Designing a minibinder against a peptide chain release factor-like protein

The surface this binder covers combines strands carrying acidic and basic side chains, a loop with leucine and proline, and neighbouring helices. It belongs to a peptide chain release factor-like protein from Planctomycetota.

Target sequence: MGPRQAGICPRGRQRPDQPADACPLEAGSLISSVGQRDAWASVSDDELLARCDVDLYRASGPGGQKRNKTSSAVRLRHLPSGLRVIAEESRSQHDNKAKALKRMRRALWLELRETPPKGDLAHHPFVDAARDKSGSVWVGVKDPRYLSLAALLLDAFELCGGRMAETAARFELGSAALGDLLRCDEDAWKEACRIRQKHGLKALN

Starting binder, 71 residues: SIMADLRGFKDPEDRRQGEELARRYVALKALYNEAEREGLLSDEELDRLQEAYQAYGEAFYQLLYEAQASQ

All structures and outcomes here are computed predictions, not assay results. Each step mutates the template, meaning the best binder so far, and is compared with it. The binder meets the target mainly through its second and third helices.

How does predicted binding shift, if at all, with Lys29→Gly and Tyr53→Gln? It shifts sharply downward, leaving no reliable pose. In the template, Lys29 in helix 2 forms a salt bridge with the target's Asp53, while Tyr53 in helix 3 hydrogen-bonds to and rests against that aspartate. Either loss could be responsible.

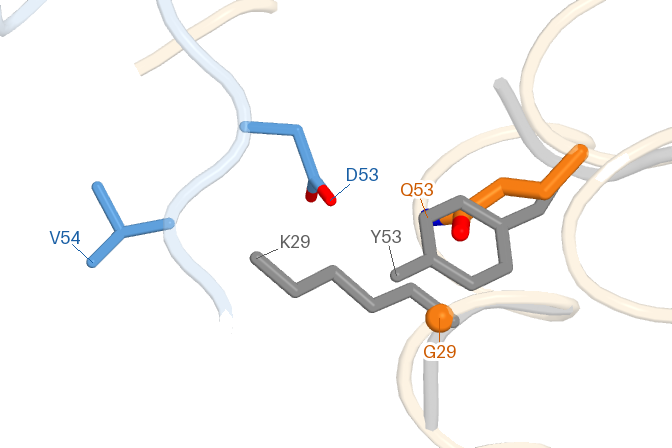
Lys29→Gly and Tyr53→Gln near target Asp53 and Val54, with old side chains gray, new ones orange and target residues blue. Here and below, any dashes link polar atoms that lie close in one sampled model; some don't hold up in repeat predictions, and the text doesn't count them.

Is Asp5→His predicted to strengthen or weaken binding? It is predicted to weaken it greatly, and the binder finds no dependable position. Asp5, in helix 1, pairs with the target's Arg51, so the negative charge that histidine lacks probably matters.

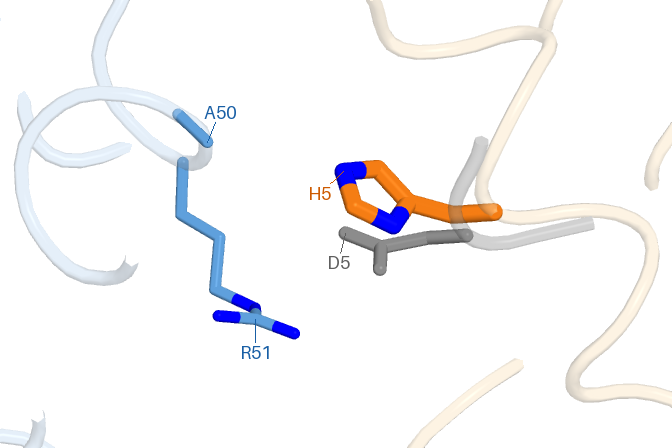
Asp5→His near target Ala50 and Arg51.

If Gln62→Met is introduced, does computed binding go down? No, it holds about steady. Gln62, in helix 3, only grazes the target's Leu25. Methionine lies against target Cys9 and Pro10 in a shifted pose, and binder Tyr65 gains contact with target Trp40 and Pro80, without clear benefit. The template stays.

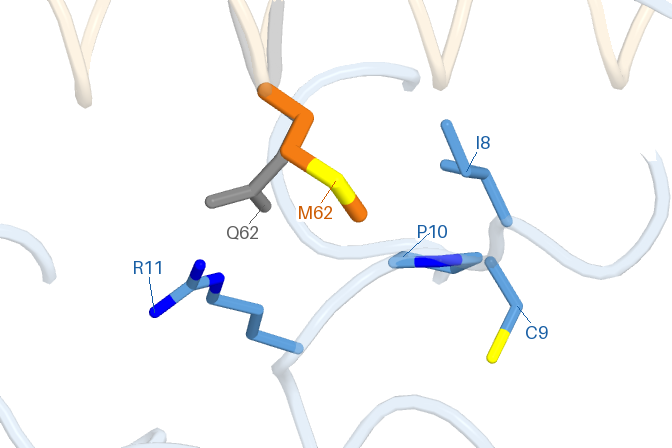
Gln62→Met beside target Ile8, Cys9, Pro10 and Arg11.

After Gln62→Ala, does the binder attach better in the prediction? Yes, it attaches better, and this becomes the template. Alanine gives up the faint contact and makes no steady one itself. The binder resettles, however: its Tyr32 hydrogen-bonds to target Asp55, its Gln54 packs against target Asp53, and its Tyr65 meets target Trp40. A small side chain may allow this seating.

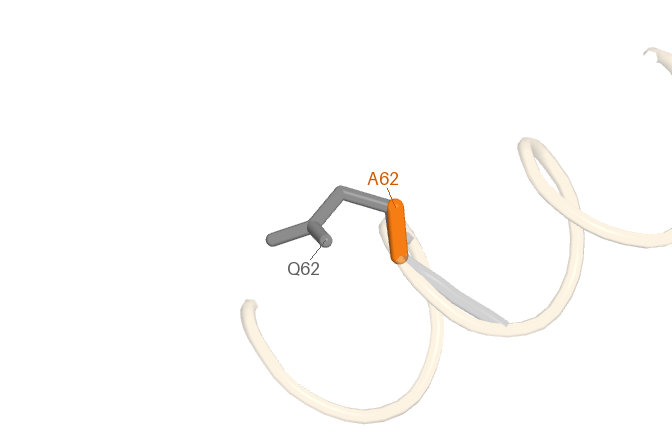
Gln62→Ala, with no target residue near enough to draw.

What consequence do Tyr53→Lys and Gly57→Ile have for modelled binding? It becomes weaker. Lysine trades tyrosine's hydrogen bond for salt bridges to target Asp53 and Asp55. Isoleucine lies against target Asp53, Arg77 and Leu79, where glycine hardly reached Leu79. But the pose moves, separating binder Tyr25 from Leu79 and breaking binder Tyr32's bond to Asp55. The new contacts may come at the expense of better ones.

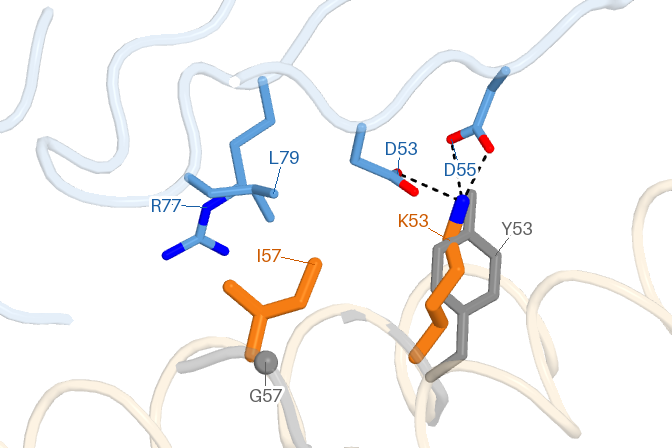
Tyr53→Lys and Gly57→Ile with target Asp53, Asp55, Arg77 and Leu79.

Does the Tyr61→Phe variant lose predicted affinity? Yes, a great deal is lost. Both rings, on helix 3, sit against the target's Arg51, Leu79 and Pro80, although the pose shifts. Only a hydroxyl is removed, and the contacts do not explain the cost.

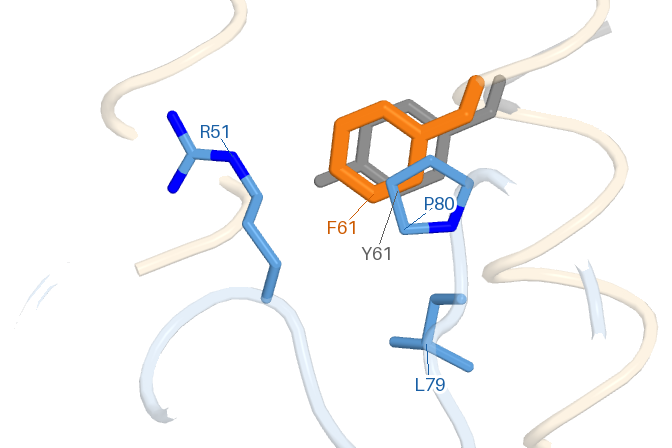
Tyr61→Phe with target Arg51, Leu79 and Pro80.

Which way does computed binding shift with Gln50→Ser? It shifts far downward. Gln50, in helix 3, hydrogen-bonds to the target's Asp55, whereas serine keeps no lasting contact and the binder moves. Serine is probably too short to bridge the gap.

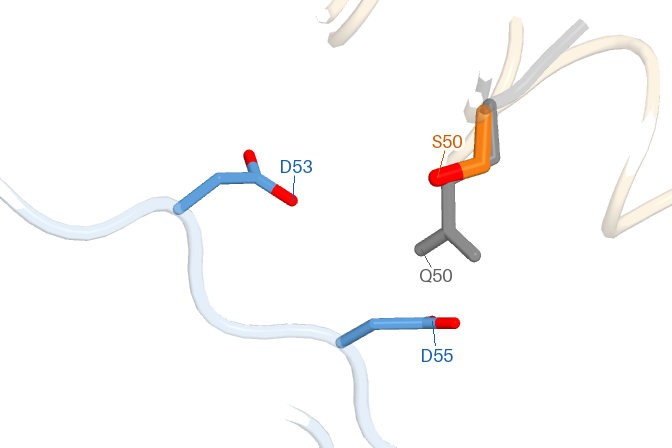
Gln50→Ser near target Asp53 and Asp55.

Are Asp5→Ile and Gln50→Glu together predicted to strengthen or weaken binding? They are predicted to weaken it severely, with no trustworthy pose. Isoleucine cannot replace the salt bridge to target Arg51, and glutamate puts a like charge where glutamine bonded to target Asp55. Both are plausible causes.

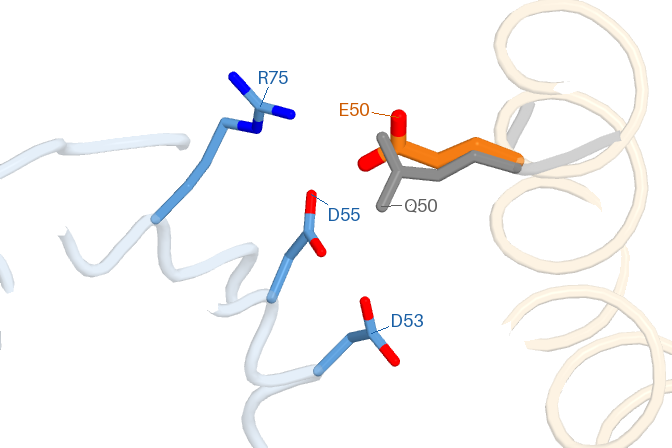
Gln50→Glu near target Asp53, Asp55 and Arg75.

With Tyr61→Val and Tyr65→His, does modelled binding go down? Yes, it drops steeply, and the binder's placement becomes uncertain. Tyr61 covers target Arg51, Leu79 and Pro80. One turn along, Tyr65 lies against target Gln36, Trp40 and Pro80 and hydrogen-bonds to Trp40. The smaller replacements probably cover less, though their effects cannot be separated.

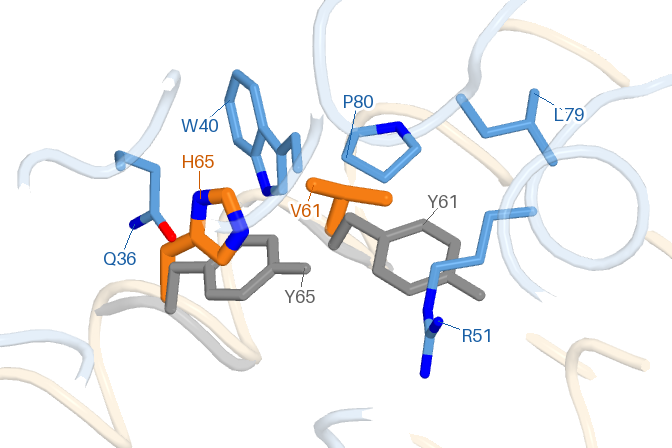
Tyr61→Val and Tyr65→His near target Gln36, Trp40, Arg51, Leu79 and Pro80.

Is the binder expected to attach better after Gln54→Tyr? No, it is expected to attach less well. Tyrosine still lies against target Asp53 and Arg77 but loses glutamine's hydrogen bonds to both, and binder Glu58 slips off target Leu79. Packing alone seems a poor substitute for those bonds.

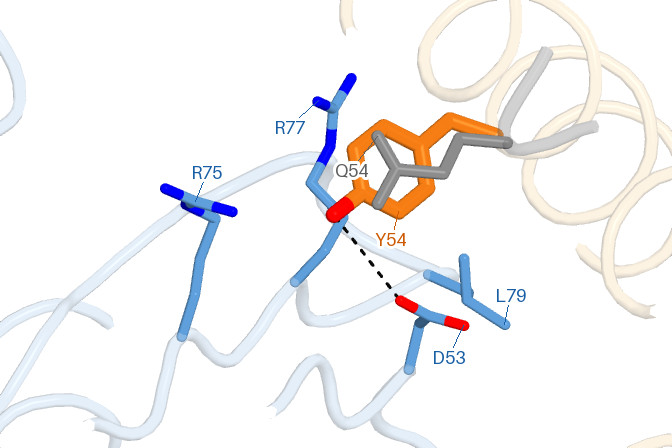
Gln54→Tyr with target Asp53, Arg75, Arg77 and Leu79.

What does Tyr25→Ile do to predicted binding? It becomes much weaker, and no convincing pose emerges. From helix 2, Tyr25 both hydrogen-bonds to target Asp53 and rests on target Leu79. Isoleucine is shorter and has no hydroxyl, so it probably cannot serve both partners.

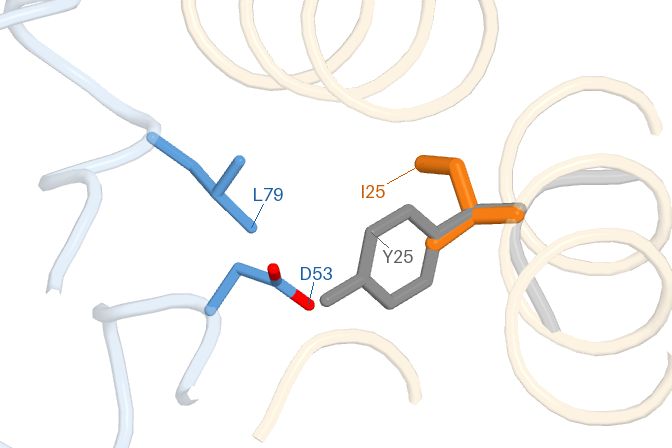
Tyr25→Ile near target Asp53 and Leu79.

Does the Glu58→Phe variant lose computed affinity? No, it gains computed affinity and becomes the template. Glu58, in helix 3, forms a salt bridge with target Arg77 and touches target Leu79. Phenylalanine packs against both, while binder Gln54 stops packing on target Asp53. A nonpolar surface apparently suits the leucine and the arginine's flank well enough to outweigh the lost charge pair.

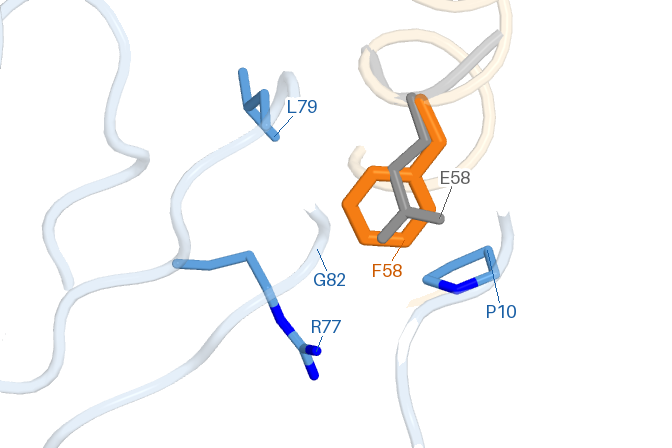
Glu58→Phe with target Pro10, Arg77, Leu79 and Gly82.

How does modelled binding shift with Gln54→Trp and Tyr65→Asp? It shifts downward. Tryptophan keeps a hydrogen bond to target Asp53 and spreads across Asp53, Arg75 and Arg77. Aspartate only skims target Gln36 and Trp40, losing tyrosine's packing and hydrogen bond, which may outweigh the added coverage.

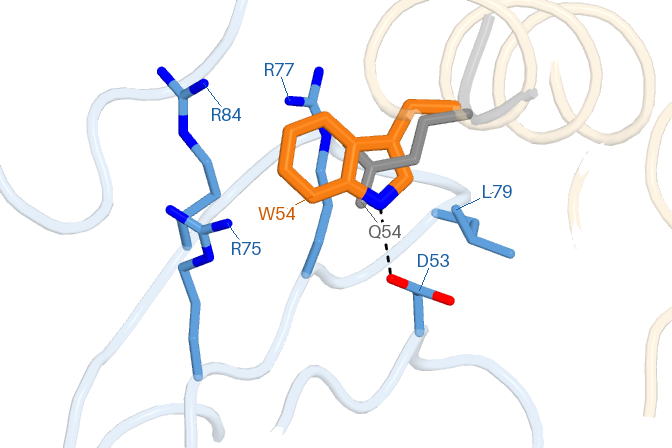
Gln54→Trp with target Asp53, Arg75, Arg77, Leu79 and Arg84.

Is Tyr65→Asp alone predicted to strengthen or weaken binding? It is predicted to weaken it drastically, leaving no reliable pose. A short, charged side chain probably cannot replace the ring against target Gln36 and Trp40. The comparison also suggests that Trp54 softened the loss in the previous step.

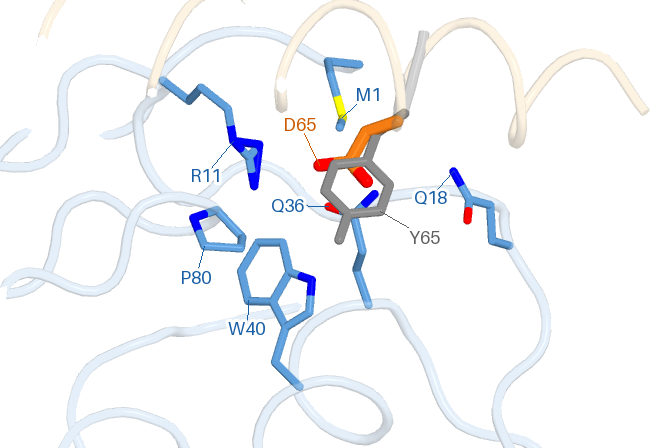
Tyr65→Asp near target Gln36, Trp40 and Pro80.

If Lys29→Leu and Tyr53→Trp are introduced, does predicted binding go down? Yes, it drops heavily, and the binder cannot be placed with confidence. Leucine cannot form the salt bridge to target Asp53, and tryptophan lacks tyrosine's hydroxyl. As in the first step, both partners of that aspartate change together, so neither can be singled out.

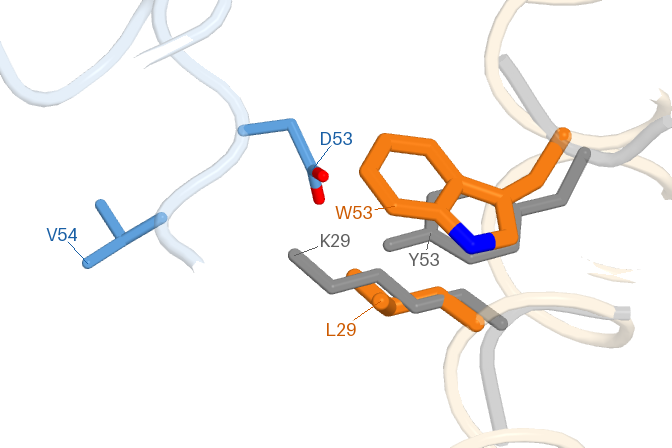
Lys29→Leu and Tyr53→Trp near target Asp53 and Val54.

After Glu36→Lys and Tyr65→Asp, is the binder modelled as attaching better? Yes, the predicted attachment improves, and both mutations enter the template. Glu36, in helix 2, has no steady contact and in the starting design sat near the like-charged target Asp55. Lysine forms a salt bridge with Asp55 and hydrogen-bonds to the backbone of target Leu56, while binder Lys29 gains a bond to the backbone of target Val54. Asp65 merely brushes target Val34, Gln36 and Trp40. Since Tyr65→Asp alone fared so poorly on the same template, the gain points to Lys36.

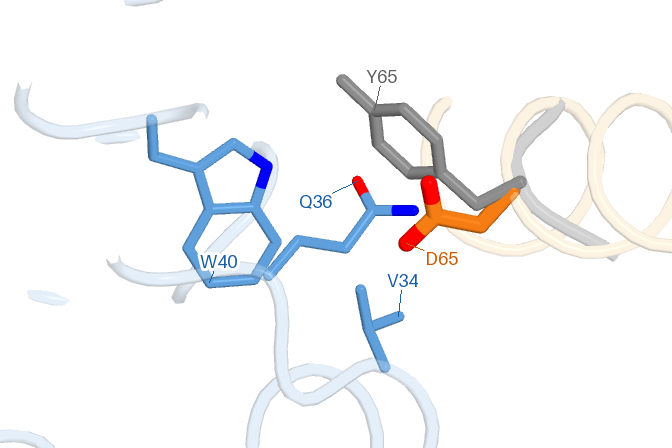
Tyr65→Asp with target Val34, Gln36 and Trp40.

What consequence does Phe58→Met have for computed binding? Essentially none, and the template keeps phenylalanine. Methionine stays against target Leu79 but leaves Arg77, while binder Gln54 regains its packing on target Asp53. This suggests that nonpolar character matters more here than a ring.

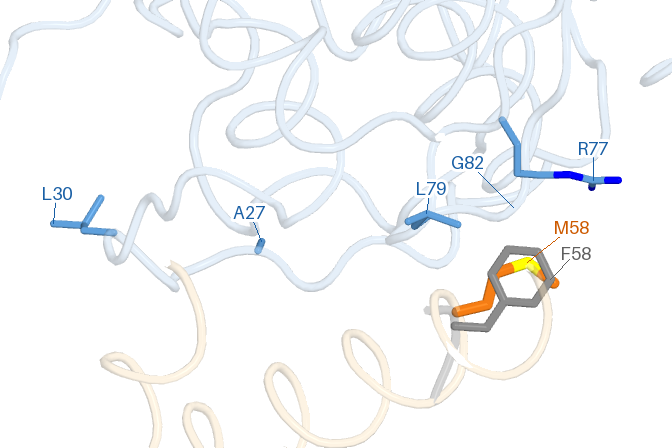
Phe58→Met with target Arg77, Leu79 and Gly82.

Does the variant with Tyr61→Phe and Asp65→Met lose predicted affinity? Yes, predicted affinity is lost. Methionine packs against target Gln36 and Trp40, which aspartate hardly reaches, and phenylalanine keeps tyrosine's three partners. Yet the pose moves and binder Gln54 loses its hydrogen bond to target Arg77. Phe61 is the likelier cause, given its earlier result alone.

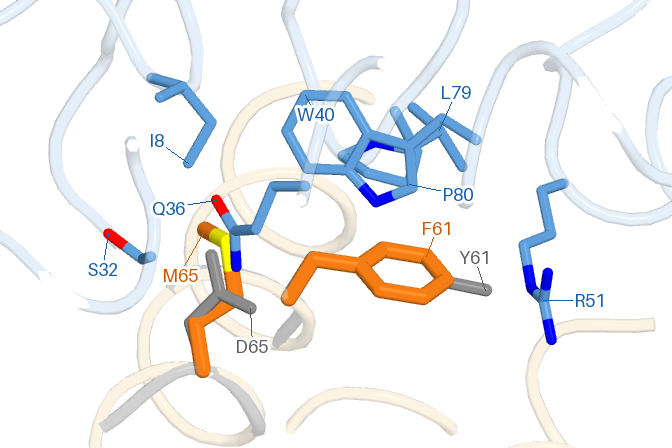
Tyr61→Phe and Asp65→Met with target Gln36, Trp40, Arg51, Leu79 and Pro80.

The best design overall carries Glu36→Lys, Glu58→Phe, Gln62→Ala and Tyr65→Asp. It has a confidently modelled interface and is predicted to bind far better than the starting binder.

Final sequence: SIMADLRGFKDPEDRRQGEELARRYVALKALYNEAKREGLLSDEELDRLQEAYQAYGFAFYALLDEAQASQ

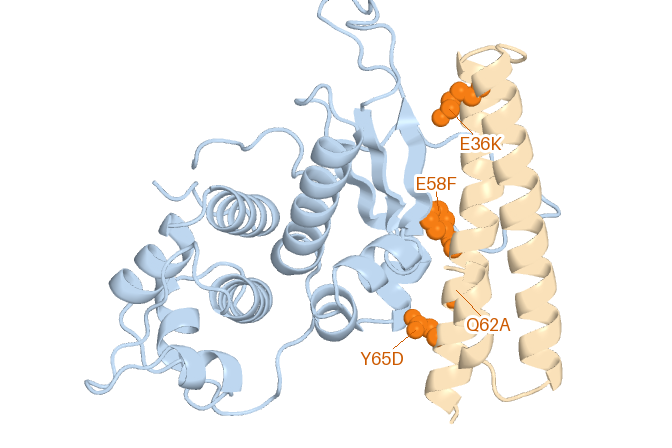
The final complex, with the target pale blue, the binder pale orange and side chains that differ from the start as orange spheres.

The predictions favor a binder that surrounds the target's Asp53 and Asp55 with hydrogen-bond donors and positive charge. Binder Tyr25, Lys29, Tyr53 and Gln54 serve Asp53, while Tyr32, Lys36 and Gln50 serve Asp55. The target's Arg51 is best met by the acidic Asp5. Around target Leu79 and Pro80, the predictions favor tyrosine at binder position 61 and a sizeable nonpolar side chain at 58, with a small residue at 62.

They disfavor shortening Gln50, replacing Tyr25 with an aliphatic residue, removing the hydroxyl of Tyr61, or trading Gln54's hydrogen bonds for bulk. Acidic side chains facing target Asp55 also look best avoided. Asp65 is no feature to copy by itself: it comes through only alongside Lys36, and without that lysine the predictions prefer tyrosine against the target's Gln36 and Trp40.